Engineer: Which surface of the target does this binder cover? The target is a YdhG-like domain-containing protein from a Bacteroidales bacterium, and the design is a 94-residue minibinder.

Target: MRTFEDICLPYDQKVVSLAKELREFLIEELPNIQEEMDTRQNMAFYSYGKGYKNLISMLSLSKQGVKLGFYKGWDFDDPFKMMKGKGKVHSHIEIKDLSPQTKERIRYFLTQAVASYEKRK

Starting binder: DVLDELEEVGDSQAENYKKAKKKGASDAEFADLLSDFRTDVRALTRLDEDIDYLELLGLSESESSEDSASASGTPAERFLYALNQARFVLKRLR

Predicted complex (target, then binder):
């Protein structure tokens, strides 16, 4: 059984600490969200059920910080110019801190992720 | 429905491959592309209990890294392999 700590093992403590803070924030902001550790990708998935249509977001670590991914994130309004990546059904933002401004921006994307989920479920 | 989404992923990633090859992308840039390709596939298929799409496409980071002969090659070669496998697999599953 994989844990969040297993995902964090290869990374520096500063990045791990940031990832843990982001994880707590996501769980607070997404009532009843289901979390699942992916043993193949070292990634945490956040969803409201089985299947890809219920997927909200994913969290992974990098050397520089934490990636917060969004299923269908390319559809979101992105006034902060933060969405990036080369995925088709997902995009991500890079999290380097969880300042109040960063948290507000994440909330803005999470609100859209939930709205997107409500349309496709 | 998931197969329609996977087809769109394959088409998009084929375009990404063409662009990267044309500009002479590095191994590191192809590794980043490969990572996003894997994440696309995993996002669509993570709870499929019957089919291991990452393994079928050669996108698995395989826990048996010493046995990962199918994962040998440059990131660009692995990417092309996955594109070809995606087309093959989607035709067989339809």
């Amino acid at each position: 059984m994989r844990t969040f700590e297993d995902i964090c093992l290869p990374y520096d403590q500063k990045v791990v600490s940031l990832a843990k803070e982001l994880r707590e924030f996501l769980i607070e902001e997404l009532p009843n969200i289901q979390e699942e550790m992916d043993t193949r990708q070292n990634m945490a998935f956040y969803s409201y059920g089985k299947g890809y249509k219920n997927l909200i977001s994913m969290l992974s670590l990098s050397k520089q910080g934490v990636k917060l991914g969004f299923y269908k994130g390319w559809d979101f309004d992105d006034p902060f110019k933060m969405m990036k990546g080369k995925g088709k059904v997902h995009s991500h933002i890079e999290i380097k801190d969880l300042s109040p401004q960063t948290k507000e921006r994440i909330r803005y994307f999470l609100t859209q992720a939930v709205a997107s989920y409500e349309k496709r479920k | 429905d998931v197969l329609d989404e996977l087809e769109e992923v394959g088409d998009s990633q084929a375009e990404n491959y063409k662009k990267a090859k044309k500009k002479g992308a590095s191994d590191a840039e192809f590794a980043d592309l490969l990572s996003d390709f894997r994440t696309d596939v995993r996002a669509l298929t993570r709870l499929d209990e019957d089919i291991d799409y990452l393994e079928l496409l050669g996108l698995s980071e395989s826990e048996s890294s010493e046995d990962s002969a199918s994962a040998s090659g440059t990131p660009a070669e692995r990417f092309l392999y996955a594109l070809n496998q995606a087309r093959f697999v989607l035709k067989r599953l339809r």

Analyst: It covers several strands and neighbouring loops, including the target's Gly85 to Val89 loop, along with Tyr52 on a target helix. The binder mainly uses its first two helices and the loop after them. All structures and effects on binding here are computed, not measured.

Engineer: Each round builds on the baseline, the best design so far. The binder's Leu33, in helix 2, rests against target Lys86, and its loop residue Asp52 forms a salt bridge with target Arg40. Does Leu33Ala/Asp52Glu weaken predicted binding?

Analyst: It is predicted to be no weaker, just equivalent, so the baseline stays. Ala33 still touches Lys86, while Glu52 has no lasting contact, suggesting that salt bridge is dispensable.

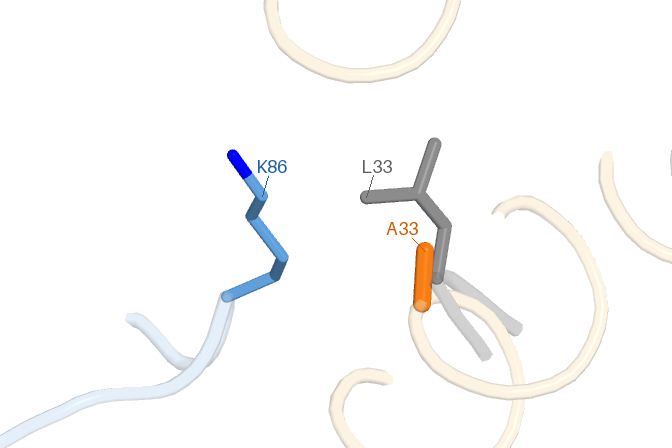
Leu33Ala beside target Lys86, with the old side chain gray, the new one orange and target residues blue. Throughout, dashed lines are the polar contacts of just the one model drawn; some don't hold up in repeat predictions, and the text doesn't count them.

Engineer: The binder's Asn16 in helix 1 and Asp36 in helix 2 both hydrogen-bond to the backbone of target Lys86. Is it true that Asn16Leu/Asp36Tyr would leave modelled binding unaffected?

Analyst: Yes, essentially unaffected in the model, and neither is kept. Both new side chains lie against Lys86, and Tyr36 also reaches target Gly85 and His92. Added packing may offset the lost hydrogen bonds.

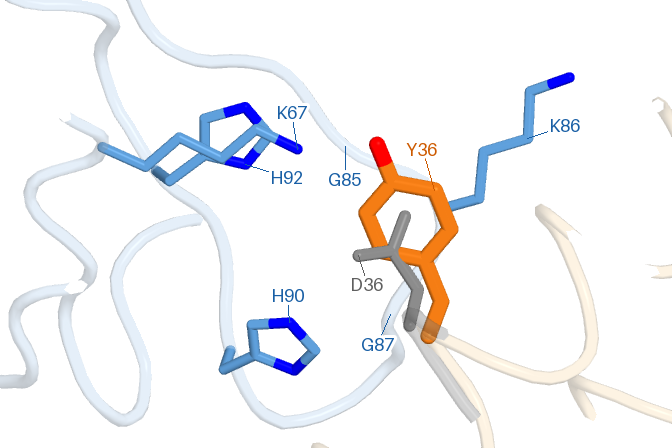
Asp36Tyr with target Gly85, Lys86, His90 and His92.

Engineer: The binder's Glu8 in helix 1 grazes target Lys88, and its Ser35 in helix 2 grazes target Gln41. True or false: Glu8Phe/Ser35Ala would cost some predicted binding.

Analyst: False; predicted binding is retained, and the baseline stands. Phe8 settles against target Lys88 and Val89, while Ala35 makes no regular contact. The extra hydrophobic contact brings no evident net benefit.

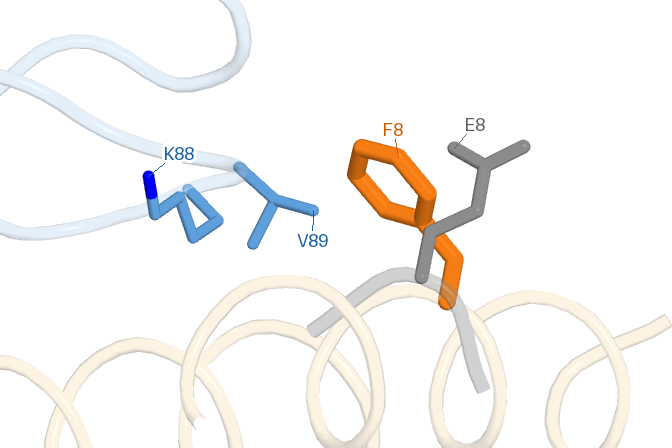
Glu8Phe with target Lys88 and Val89.

Engineer: Binder Arg42, in helix 2, forms a salt bridge with target Asp38 and touches target Gln41 and Phe45. Might Arg42Asn make a weaker binder in the model?

Analyst: Not weaker; it is predicted to be stronger, in fact, and becomes the baseline. Asn42 hydrogen-bonds to Asp38 and Gln41 and still touches Phe45. A short amide, able to donate and accept hydrogen bonds, may fit here better than a long, charged chain.

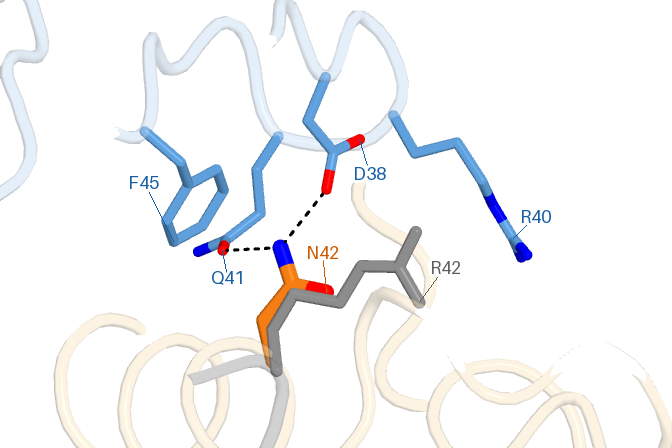
Arg42Asn with target Asp38, Arg40, Gln41 and Phe45.

Engineer: Binder Arg46, in the loop after helix 2, pairs with target Glu36 and leans on target Phe45. Would Arg46Val leave predicted binding unaffected?

Analyst: Yes, the prediction is much the same, so arginine stays. Val46 keeps the Phe45 contact, and binder Leu47 trades target Lys50 for Glu36, Gly51 and Leu55, perhaps compensating for the missing salt bridge.

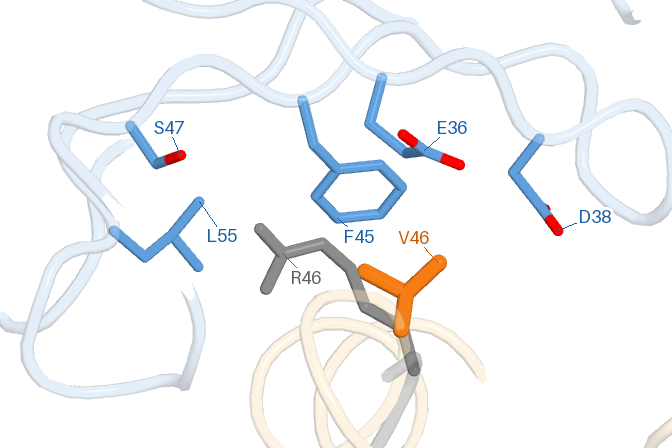
Arg46Val with target Glu36, Phe45 and Leu55.

Engineer: Binder Lys21, in helix 1, has no persistent target contact. True or false: Lys21Ala would cost modelled binding.

Analyst: False; modelled binding holds, and the baseline is unchanged. Alanine makes no contact either, which probably explains it.

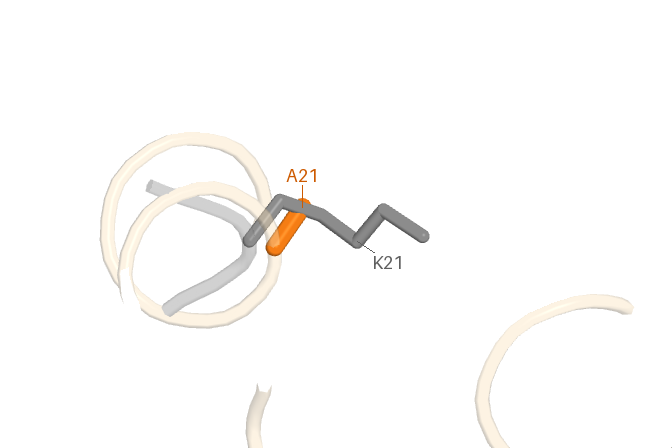
Lys21Ala, with no target residue close enough to draw.

Engineer: Ser64, in a binder loop, also lacks a steady partner. Does Ser64Ala weaken predicted binding?

Analyst: No, it is predicted to be equivalent and is not kept. Ala64 meets target Pro10, apparently too minor a contact to matter.

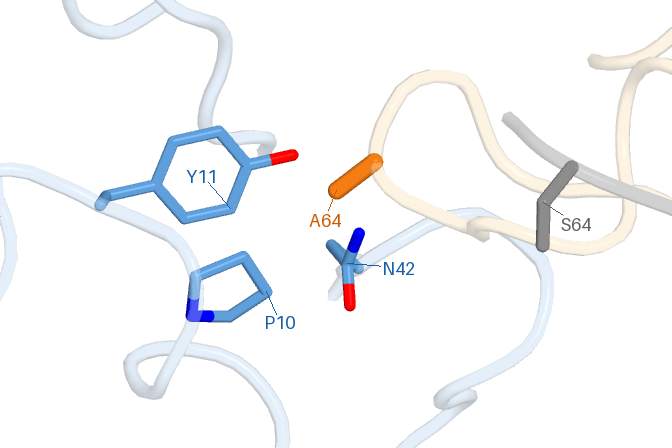
Ser64Ala near target Pro10, Tyr11 and Asn42, with the old binder laid onto the new pose.

Engineer: Binder Asn42 bonds to target Asp38 and Gln41, and binder Arg46 contacts target Glu36 and Phe45. Is it true that Asn42Lys/Arg46Phe would leave computed binding unaffected?

Analyst: No, computed binding drops, and the pair is discarded. Lys42 forms a salt bridge with Asp38 but loses Gln41. Phe46 spreads across target Glu36, Phe45, Ser47, Gly51 and Leu55, while the binder's Val2 and Glu5 come off target Tyr52. Losing the amide's bonds or the Tyr52 packing could be responsible, but neither mutation can be singled out.

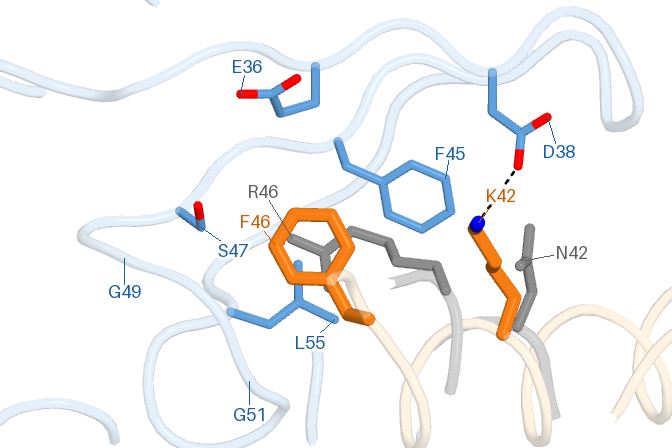
Asn42Lys/Arg46Phe with target Glu36, Asp38, Phe45, Gly51 and Leu55.

Engineer: Binder Val9, in helix 1, sits against target Lys88 and Val89. True or false: Val9Ala would cost predicted binding.

Analyst: True, some predicted binding is lost, so valine stays. Ala9 reaches only Lys88, suggesting that valine's branches supply useful hydrophobic contact with this loop.

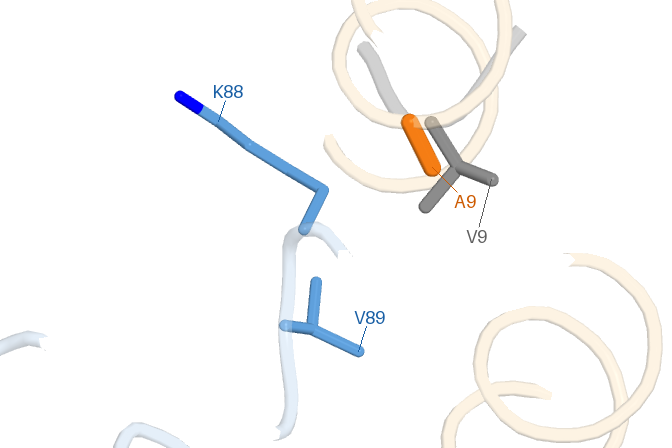
Val9Ala with target Lys88 and Val89.

Engineer: Binder Leu44, in helix 2, nestles against target Tyr52 and Val89. Does Leu44Phe make a weaker binder in the model?

Analyst: Yes, it is predicted to be weaker and is dropped. Phe44 touches the same residues, so the contacts offer no clear explanation. The larger, flat ring may fit less comfortably.

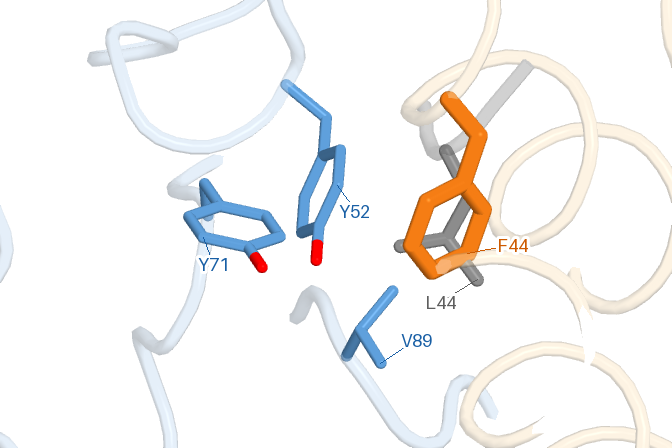
Leu44Phe with target Tyr52, Tyr71 and Val89.

Engineer: Would Leu44Ala, shrinking that same side chain beside target Tyr52 and Val89, leave predicted binding unaffected?

Analyst: No, predicted binding falls, and leucine remains. Ala44 scarcely reaches either residue. With both larger and smaller replacements faring worse, the site seems to prefer leucine's size and shape.

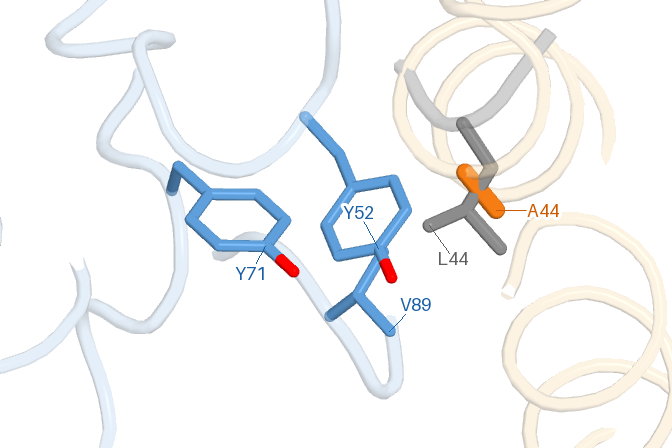
Leu44Ala with target Tyr52, Tyr71 and Val89.

Engineer: Binder loop residue Glu61 brushes target Arg40, while binder Ser64 has no stable contact. True or false: Glu61Asp/Ser64Ala would cost computed binding.

Analyst: False; computed binding is retained, as is the baseline. Asp61 still only brushes Arg40 and Ala64 finds no partner, so both look peripheral.

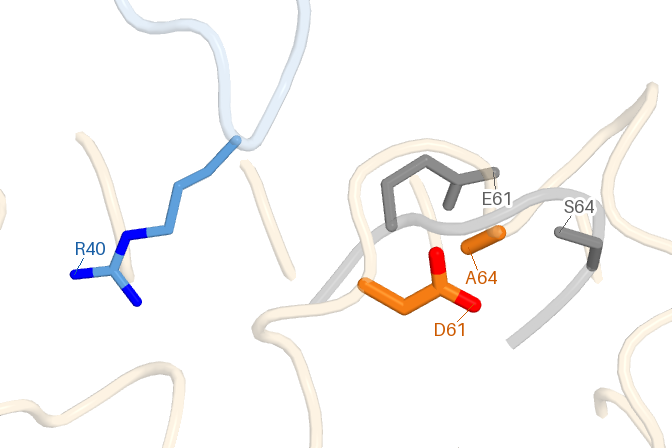
Glu61Asp/Ser64Ala with target Arg40.

Engineer: Binder Arg38, in helix 2, lies against target Gln41, and binder Leu47, in the following loop, against target Lys50. Might Arg38Thr/Leu47Gly weaken predicted binding?

Analyst: It is predicted to be stronger, in fact, and both mutations join Arg42Asn in the baseline. Thr38 keeps the Gln41 contact, while Gly47 hardly reaches Lys50. The binder's Ser35 and Asp36 gain backbone hydrogen bonds with target Gln41 and His90 respectively, and its Asp40 exchanges a hydrogen bond to His90 for packing. Smaller side chains may let helix 2 seat better, though their separate contributions are unknown.

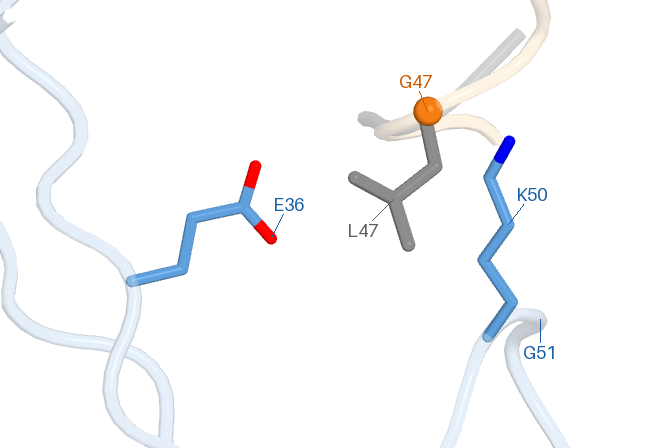
Leu47Gly with target Glu36, Lys50 and Gly51.

Engineer: On this baseline, binder Ser64 still has no steady partner. Is it true that Ser64Ala would leave modelled binding unaffected?

Analyst: Yes, essentially unaffected in the model, so it is not adopted. Ala64 touches target Pro10, and binder Glu63 gains hydrogen bonds to target Arg40 and Gln41. These loop contacts apparently add little.

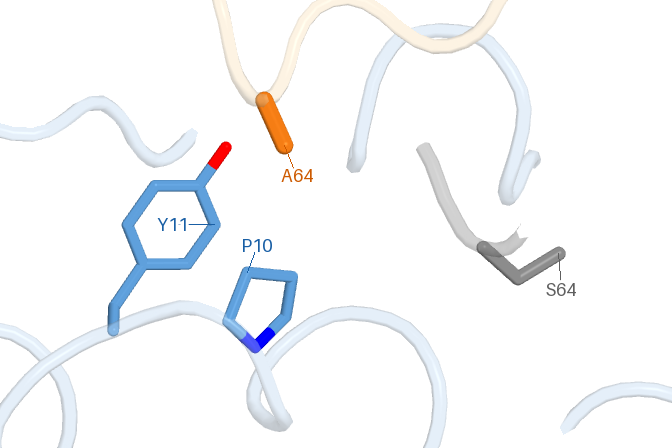
Ser64Ala near target Pro10 and Tyr11, with the old binder laid onto the new pose.

Engineer: Binder Glu61 still skims target Arg40. True or false: Glu61Asp alone would cost predicted binding.

Analyst: False; predicted binding holds, and glutamate stays. Aspartate offers the same charge and marginal contact, probably changing little.

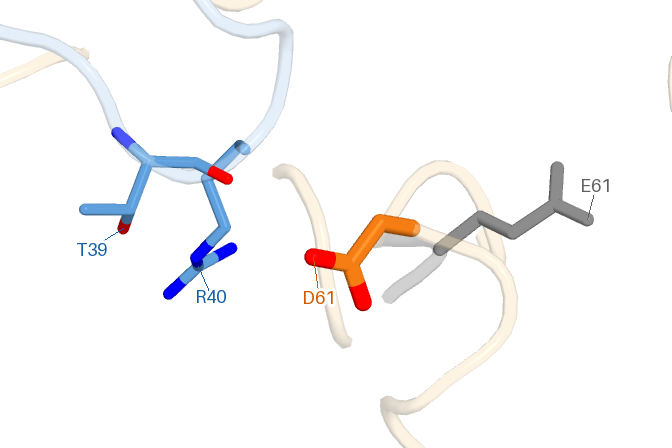
Glu61Asp with target Thr39 and Arg40.

Engineer: Binder Leu80, in helix 5, makes no regular target contact. Does Leu80Glu weaken computed binding?

Analyst: No, computed binding is equivalent, and the baseline stands. Glu80 is also away from the interface, so the target probably feels little of its charge.

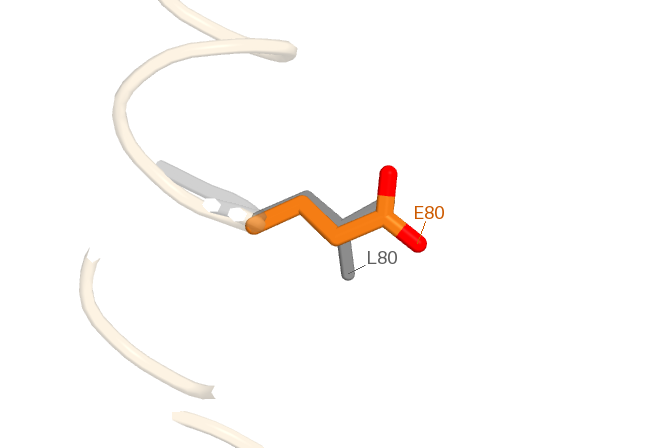
Leu80Glu, with no target residue close enough to draw.

Engineer: With binder Glu61 grazing target Arg40 and binder Ser64 unengaged, would Glu61Asp/Ser64Ala leave this baseline's predicted binding unaffected?

Analyst: Yes, the prediction is about the same, and neither is kept. Asp61 has no lasting contact, and Ala64 only skims the target's Pro10 and Asn42, again suggesting a peripheral role.

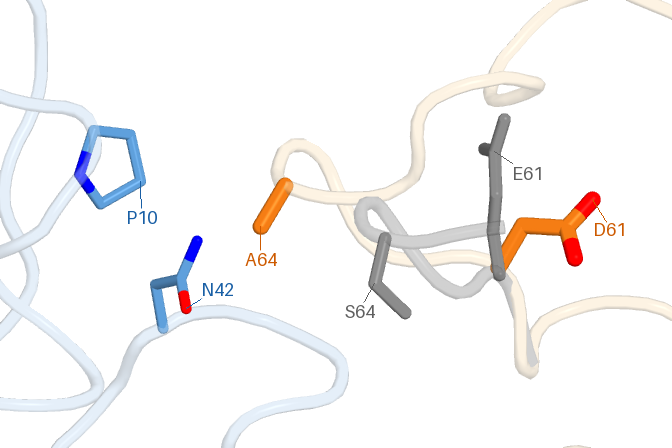
Glu61Asp/Ser64Ala near target Pro10 and Asn42, with the old binder laid onto the new pose.

Engineer: Binder Glu8, in helix 1, just reaches target Lys88. True or false: Glu8Asp would cost modelled binding.

Analyst: False; modelled binding is retained, and the baseline stays. Asp8 touches Lys88 just as lightly, so the acid's length seems unimportant.

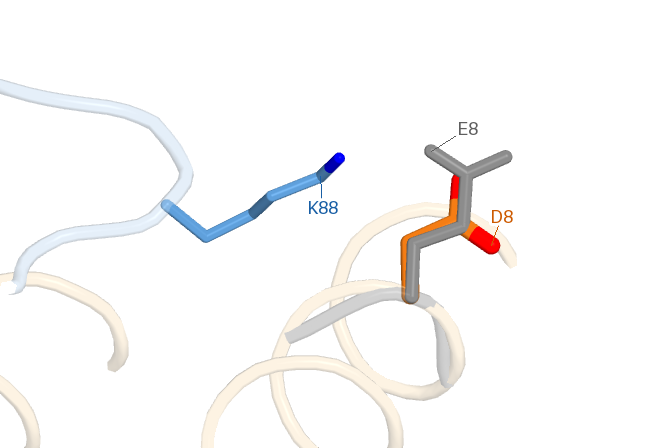
Glu8Asp with target Lys88.

Engineer: Which design comes out best overall?

Analyst: The one carrying Arg38Thr/Arg42Asn/Leu47Gly. It is predicted to bind better than the start, and its interface is modelled with confidence.

Final binder: DVLDELEEVGDSQAENYKKAKKKGASDAEFADLLSDFTTDVNALTRGDEDIDYLELLGLSESESSEDSASASGTPAERFLYALNQARFVLKRLR

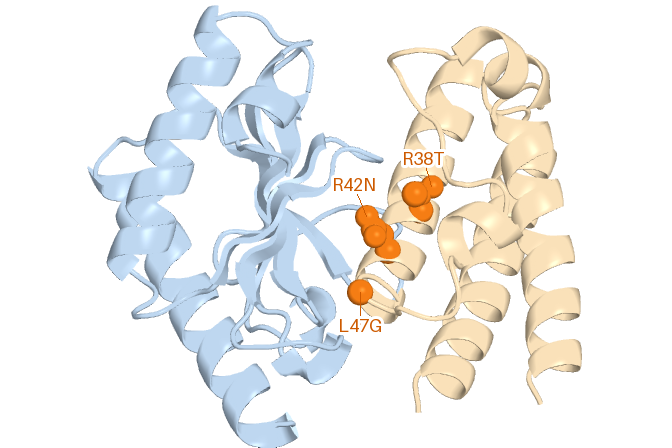
The final complex, with the target pale blue, the binder pale orange and the side chains that differ from the start as orange spheres.

Engineer: So what does this target want from a binder?

Analyst: The predictions favor well-fitted aliphatic side chains: valine at binder position 9, against the target's Lys88 loop, and leucine at 44, against target Tyr52 and Val89. They favor a short amide at binder position 42, bonding to target Asp38 and Gln41, and threonine at 38 together with glycine at 47.

The binder's Gln13 and Asp40 also bond to that target loop's backbone, its Val2 and Glu5 cover target Tyr52, and its Thr39 meets target Met43 and His90, although no round tests these positions.

Changes at binder positions 8, 21, 61, 64 and 80 bring no predicted gain, even where they add contacts. The predictions argue against alanine at 9, alanine or phenylalanine at 44, and lysine at 42 combined with phenylalanine at 46.